# Fitting a nanobody to a greasy loop with charged edges

How can a binder bury a hydrophobic loop while satisfying the polar groups around it? This site on a glucosyltransferase from Enterobacterales places phenylalanines and a proline between an acidic loop and an arginine-bearing helix. Covering the rings sheds water favorably, but covering a charge without giving it a partner is costly.

Target sequence: MRVAFCLYKYFPFGGLQRDFMRIAQTVAARGHQVRVYTQSWEGECPDNFELIRVPVKSRTNHGRNAEYYAWVQHHLRDHPVDSGGWIQ

Starting nanobody: QVQLVESVGGLVQPGDSLRLSCAASGPNFDNYPFAWFRQVPGKEREFVSHIGTRGNTNYADSVEGRFTISRDSAKRTVYLQMNTLAPEDTAAYYCAALDSRRPPTPDYEEQFSWGQGTLVTVSS

Backbone model:
């Protein structure tokens, strides 16, 4: 299966980031394909993750989140997955 | 592997400030993102702050605006400046490190290096 994760940003140690990594690695270990939509990723990304960096330009948090959501919805329409979830 | 030693914490009053330091020994200090965590007895260890290899930072909502993480490569030390301390900040504080040159693995959290912890008490 293809599984998409929506995560605004990745960095080590963060609570949501650690939850995301645990879930995504479990999904990958079951043989599923992992796609991650994020505005930024700190450090190395697992080789078996498809990392999609979402461009955002707004000066406000609400504006960037709205751009992120719209961009991801557009990309998913053109590149569908079997399951997806919002992590942050 | 990197070894981490926190400074002595303290007993302070509400509204006080305290600065913690974490001395990192071992090679390649600049390759490590660092974090501070804290733990109240009977609860899980919780994320407080992070500083990346390029100096970028992230904070838990509960401390943002009051706490500042920093790093000094020359001293191989990470700091946590804690301002406007409140009783709910009472906890054991731990520094953590992870080698940034490796992609996260399924045992990702087991690869964190941890200090021994230092107690911060904010009295009423």
């Amino acid at each position: 299966m293809r599984v998409a994760f929506c995560l605004y940003k990745y960095f080590p140690f963060g609570g949501l980031q650690r939850d995301f990594m645990r879930i995504a690695q479990t999904v990958a270990a079951r043989g599923h394909q992992v796609r991650v939509y994020t505005q930024s990723w700190e450090g190395e990304c697992p080789d078996n993750f498809e990392l999609i960096r979402v461009p955002v330009k707004s000066r406000t948090n609400h504006g960037r989140n709205a751009e992120y959501y719209a961009w991801v919805q557009h990309h998913l329409r053109d590149h569908p997955v079997d399951s997806g979830g919002w992590i942050q | 592997q990197v070894q981490l030693v926190e400074s002595v914490g303290g007993l302070v009053q509400p509204g006080d400030s305290l600065r913690l330091s974490c001395a990192a020994s071992g090679p390649n200090f600049d390759n490590y993102p660092f974090a501070w965590f804290r733990q109240v007895p009977g609860k899980e260890r919780e994320f407080v702050s992070h500083i990346g290899t390029r100096g970028n930072t992230n904070y838990a909502d509960s401390v943002e605006g009051r706490f500042t993480i920093s790093r000094d490569s020359a001293k191989r030390t990470v700091y946590l400046q804690m301002n406007t301390l409140a009783p709910e900040d009472t906890a054991a504080y731990y520094c953590a490190a992870l080698d940034s040159r490796r992609p996260p693995t399924p045992d990702y959290e087991e690869q964190f290096s941890w200090g021994q912890g230092t107690l911060v008490t904010v009295s009423s």

All structures and outcomes here are computational predictions, not laboratory measurements. Numbering runs sequentially along each chain, without an antibody scheme.

Initially, binder residues from the framework and all three CDRs surround target F13, while CDR2 reaches target K9, F11 and E42, and CDR3 meets the helix at target R18, M21 and Q25. Each step mutates the template, the best design so far. Mutations come in groups, so individual explanations are inferences.

## Step 1: H50S, A97G, R102Q

Per the model, these mutations probably enhance recognition of the target. In CDR2, S50 gives up histidine's hydrogen bond to target E42 but still touches target F11 and F13, perhaps leaving their rings more room. CDR3 positions 97 and 102 stay peripheral. This design becomes the template.

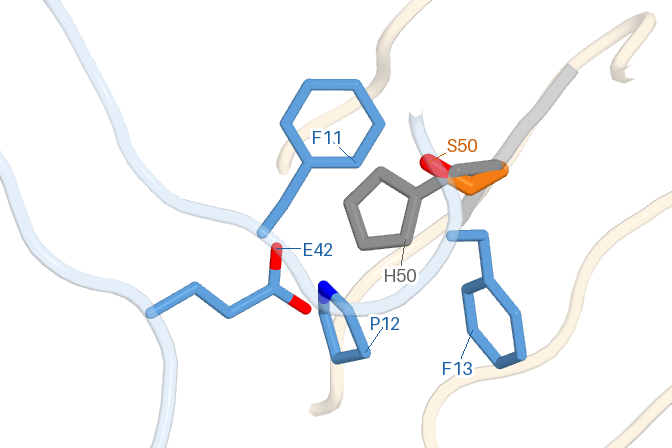
H50S beside target F11, P12, F13 and E42, with the old side chain gray, the new one orange and target residues blue. Each close-up shows one of several predicted models, with close polar atoms joined by dashes; some don't hold up in repeat predictions, and the text doesn't count them.

## Step 2: P33L, S50H, G97A, P104V

Versus the template, this variant is predicted to bind worse. L33 in CDR1 adds contact with target P12, but H50 returns without its hydrogen bond. V104 in CDR3 loses proline's backbone bond to target Q25, and binder N58 releases target K9. Those polar losses may outweigh the added packing.

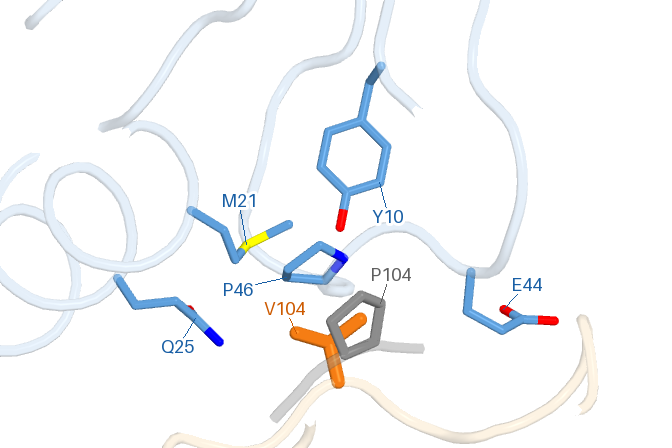
P104V near target M21, Q25, E44 and P46.

## Step 3: P33I, A35V, T53V, Y108H

Following these mutations, the modelled complex shows severely impaired binding, with no reliable pose. The larger side chain of V35 could crowd target F13, while H108 offers less surface than the tyrosine that lay against target P12 and M21.

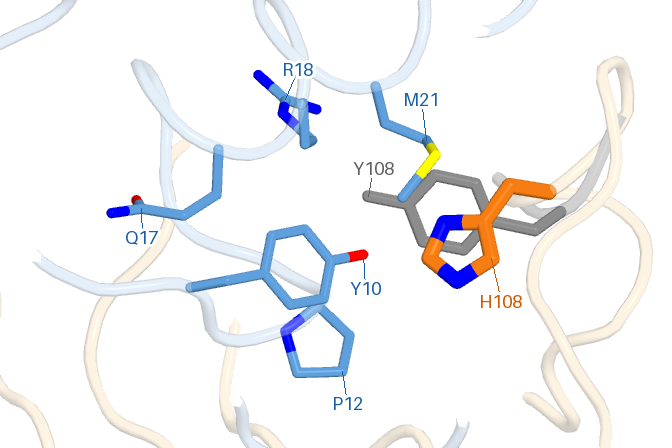
Y108H near target Y10, P12, R18 and M21.

## Step 4: P33L, T57I, Y108W, F112Y

After these mutations, predicted affinity is higher. W108 leaves target P12 and spreads along the helix over R18, M21, R22 and Q25. Y112 keeps a ring against target F13 and gains hydrogen bonds to target R18 and the P12 backbone, a good match for a partly polar surface. L33 adds packing on target P12, while I57 makes no lasting contact. All four mutations enter the template.

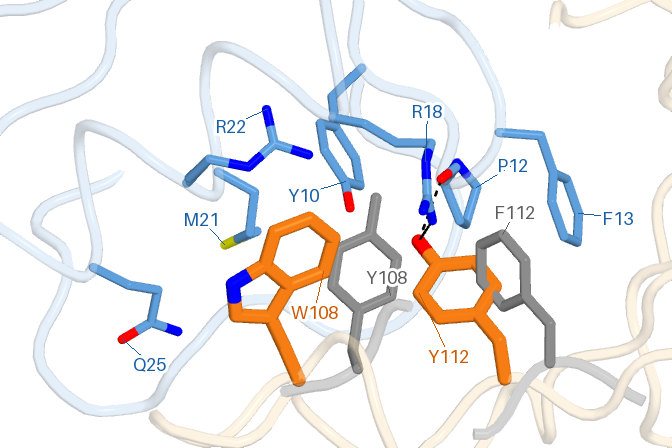
Y108W and F112Y among target P12, F13, R18, M21, R22 and Q25.

## Step 5: L33D, G52S, R101S

With these in place, computed binding is much weaker than for the template. D33 loses target P12 and puts a carboxylate against target F13, where shedding water is probably expensive. Binder Y112 also loses its bond to target R18. Positions 52 and 101 remain marginal contacts.

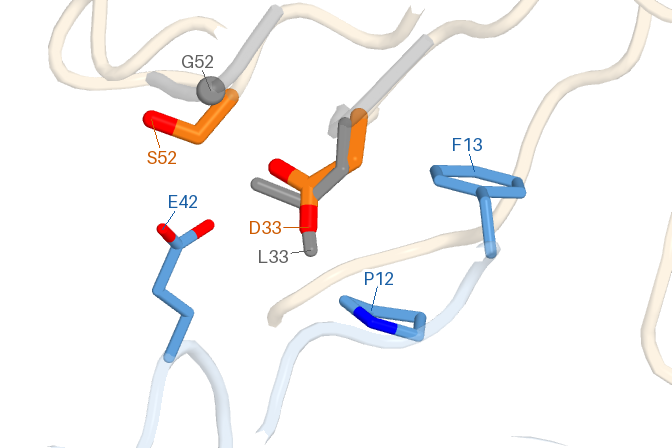
L33D and G52S near target P12, F13 and E42.

## Step 6: F34R, S50I, G52T, Q102R

On this prediction, the set would make binding far weaker, and no dependable pose emerges. I50 may crowd target F11 and F13. R34 replaces a ring that scarcely reaches the target, so it might instead disturb the nanobody's core.

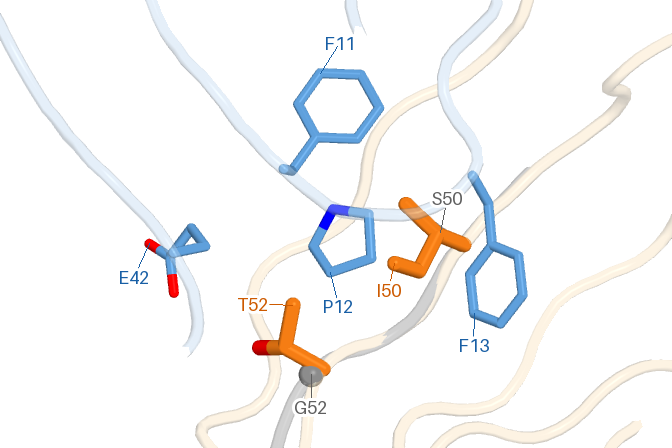
S50I and G52T near target F11, F13 and E42.

## Step 7: L33V, F34I, S50Y, N58Y

The model suggests that these mutations impair recognition. Both new tyrosines touch target F11 and hydrogen-bond to target E42, and V33 keeps leucine's partners. However, position 58 loses its bond to target K9, and binder Y112 loses target P12. Extra bulk in CDR2 may shift the loop away from established partners.

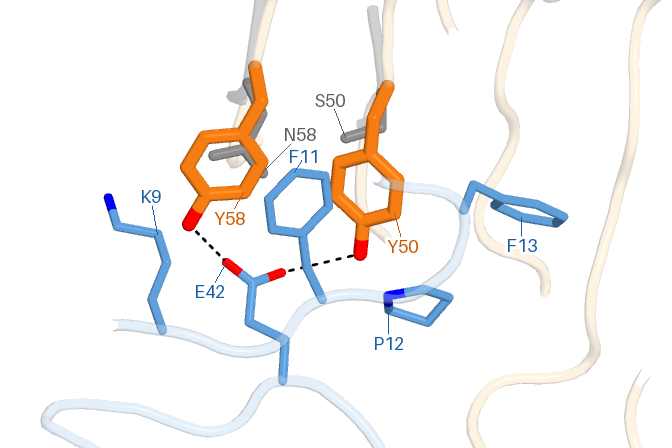
N58Y and S50Y beside target K9, F11, F13 and E42.

## Step 8: S50I, R101K, W108Y

Against the template, this design is expected to bind far worse, and its placement is uncertain. R101K conserves charge at the periphery. Likelier causes are isoleucine again pressing on target F11 and F13, or the loss of tryptophan's broad contact with the helix.

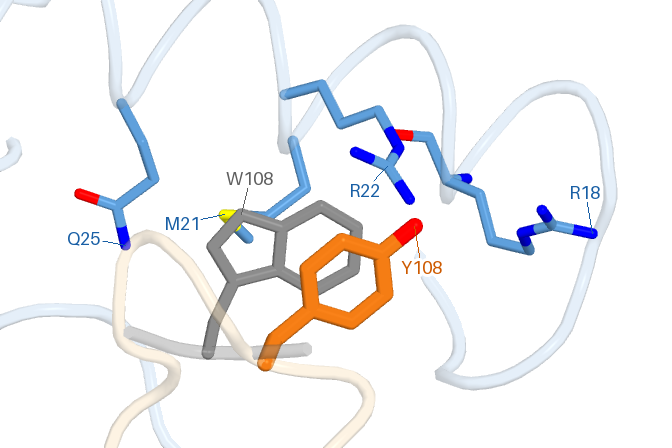
W108Y beside target R18, M21, R22 and Q25.

## Step 9: W108Y, E109D, Y112F

Following these mutations, the predicted complex shows impaired binding. Y108 hydrogen-bonds to target Y10 and the P12 backbone but leaves target R22 and Q25. The shorter D109 moves its salt bridge from target R22 to R18, and F112 lacks the hydroxyl for either of tyrosine's bonds. The new polar contacts apparently do not compensate.

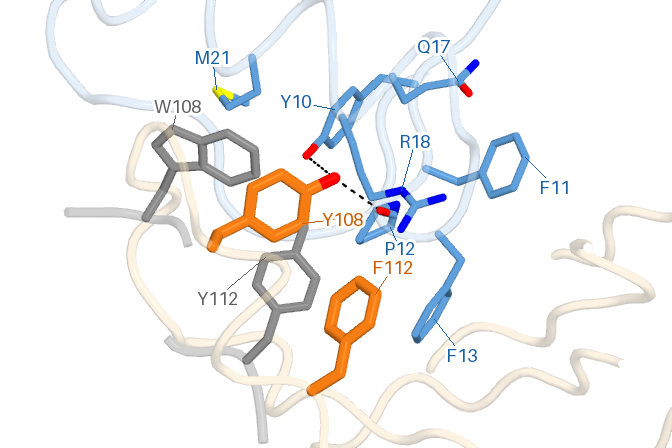
W108Y and Y112F among target Y10, P12, F13, R18 and M21.

## Step 10: L33F, R101Q, P103W, P104M

After these changes, modelled affinity is far lower, with no trustworthy pose. Binder P103 and P104 had rested against target M21 and the E44–P46 stretch. Replacing both probably loosens CDR3, and F33 may be too large beside target P12 and F13.

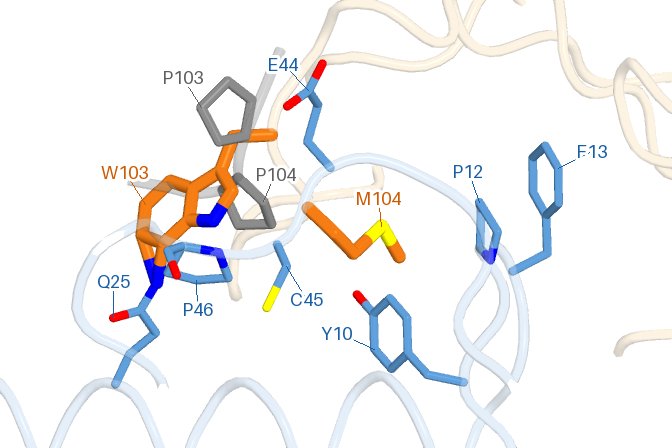
P104M and P103W near target Q25, E44, C45 and P46.

## Step 11: G97A, L98N, Y112H

With this set in place, predicted binding is weaker than the template's. H112 retains only target F13, losing the bonds to target R18 and the P12 backbone. N98 still touches target P12 and F13, but an amide suits those nonpolar rings less well than leucine. A97 stays marginal.

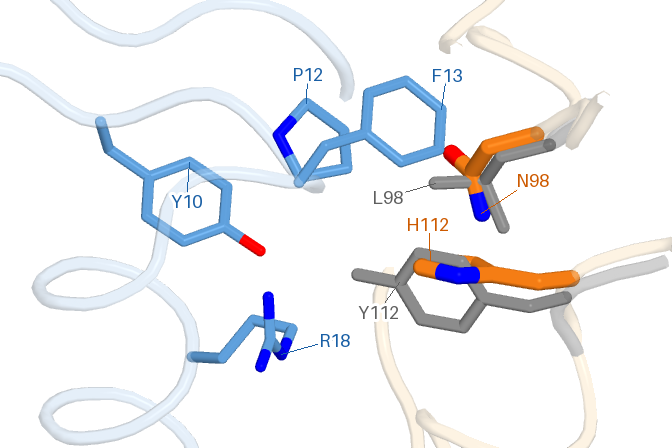
Y112H and L98N near target P12, F13 and R18.

## Step 12: F34Y, P104K, T105Y, W108I

By this prediction, these mutations would greatly weaken binding. CDR3 rearranges: K104 disengages, Y105 takes over target M21 and P46, and I108 abandons the helix for target P12. Binder Y112 also releases target R18. Y105 seemingly cannot replace what proline and tryptophan provided.

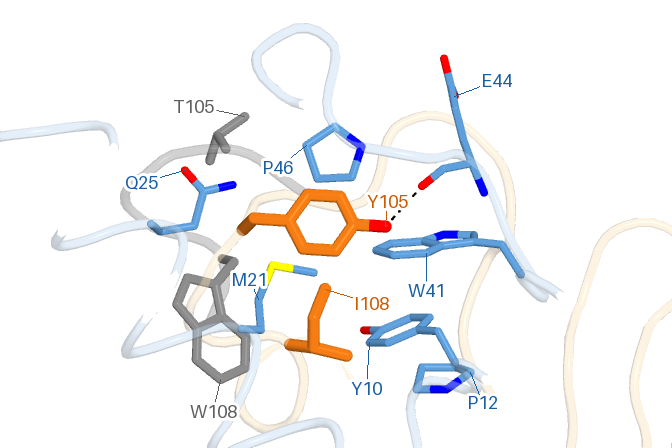
T105Y and W108I near target P12, M21, E44 and P46.

## Step 13: F34D, A35G, G52Y, N58S

Per the model, these mutations probably damage recognition severely, leaving the pose unresolved. D34 may bury a charge within the nanobody, G35 removes a methyl group from beside target F13, and S58 may fall short of target K9. Y52 adds considerable bulk near target E42.

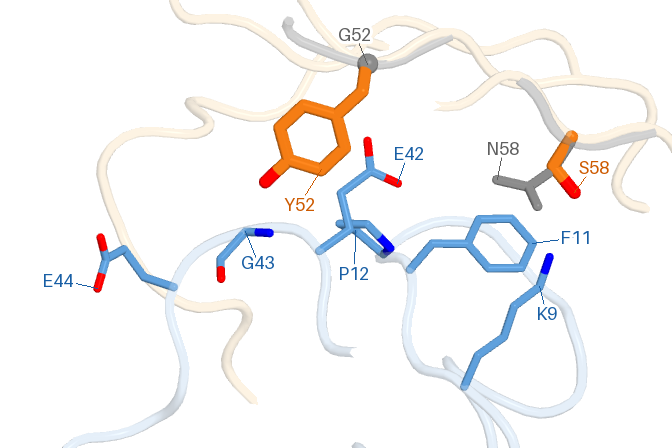
N58S and G52Y, laid onto the earlier design's pose, near target K9, F11 and E42.

## Step 14: L33I, A35L, P103W

Versus the template, this variant is computed to bind far worse and has no convincing pose. L35 may fill space that target F13 needs, I33 branches closer to the backbone than leucine, and W103 replaces a compact proline against target E44.

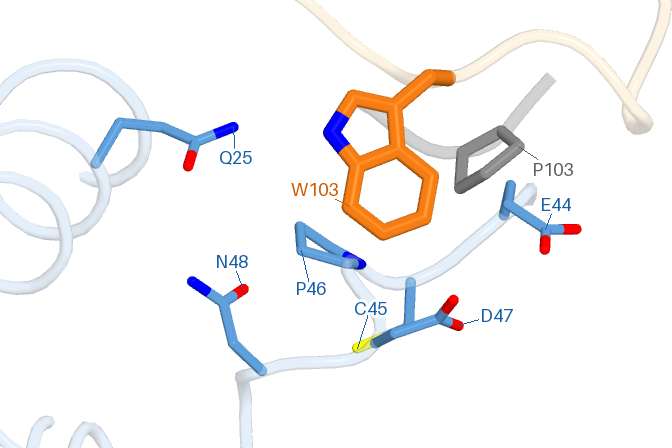
P103W near target E44, C45 and P46.

## Step 15: F34V, S100R, P104H, Y112F

Following these mutations, predicted binding is greatly impaired, and the model cannot settle on an arrangement. R100 might seem suited to nearby target E44, but it arrives with the loss of both P104, which touched target M21 and P46, and the Y112 hydroxyl.

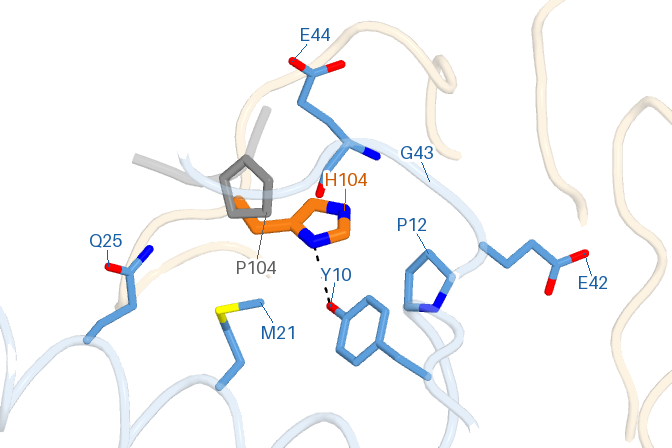
P104H near target M21, Q25 and E44.

## Step 16: P104V, W108Y, Y112A

After these mutations, expected affinity is much lower. A112 no longer holds the target, Y108 shifts toward target P12 and F13, and V104 leaves target P46. Binder D107 replaces E109 in pairing with target R22, but that apparently cannot offset the lost aromatic coverage.

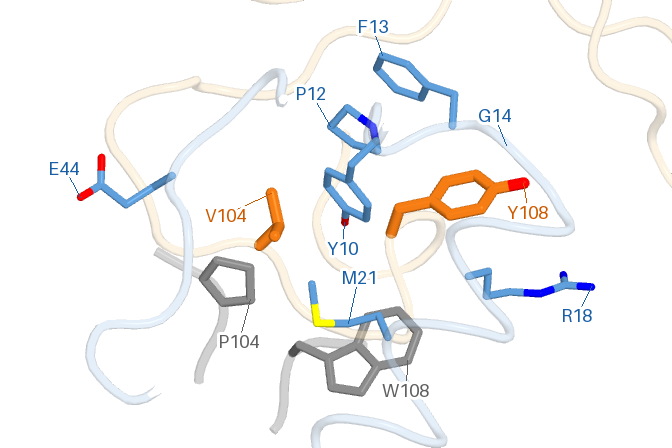
P104V and W108Y near target Y10, P12, F13, R18 and M21.

## Step 17: F34L, L98F, P106S

With these in place, modelled binding is stronger than for the template. F98 keeps leucine's partners, target P12 and F13, and plausibly covers them better with its flat ring. L34 and S106 remain peripheral, while binder S100 gains a backbone-to-backbone hydrogen bond with target E44. These mutations are kept.

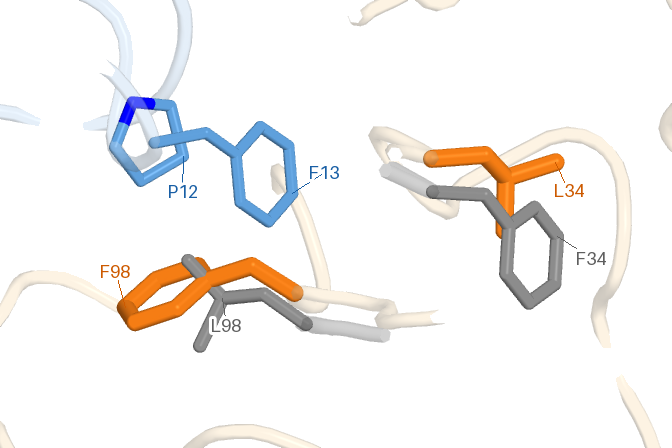
L98F and F34L beside target P12 and F13.

## What this target wants

The best design combines steps 1, 4 and 17. It has a confidently modelled interface and is predicted to bind far better than the starting nanobody.

Final sequence: QVQLVESVGGLVQPGDSLRLSCAASGPNFDNYLLAWFRQVPGKEREFVSSIGTRGNINYADSVEGRFTISRDSAKRTVYLQMNTLAPEDTAAYYCAGFDSRQPPTSDWEEQYSWGQGTLVTVSS

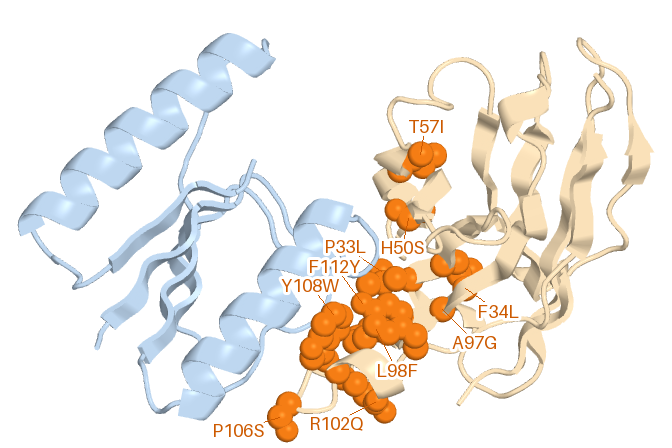
The final complex, with the target pale blue, the binder pale orange and side chains that differ from the start as orange spheres.

The predictions favor a nonpolar cradle for target F11, P12 and F13: binder L33, F98 and framework F37 and F47, with small residues at 35 and 50. On the helix side, they favor a broad tryptophan at 108, a glutamate at 109 reaching target R22, and a tyrosine at 112 that both packs and hydrogen-bonds. At the rim, binder N56 and N58 satisfy target E42 and K9, while prolines 103 and 104 fit against the acidic loop.

They disfavor charge at 33, extra bulk at 35, 50 or 52, replacing either of those prolines, and smaller side chains at 108 or 112. No mutation was tested alone, so these preferences rest on combinations and still need experimental confirmation.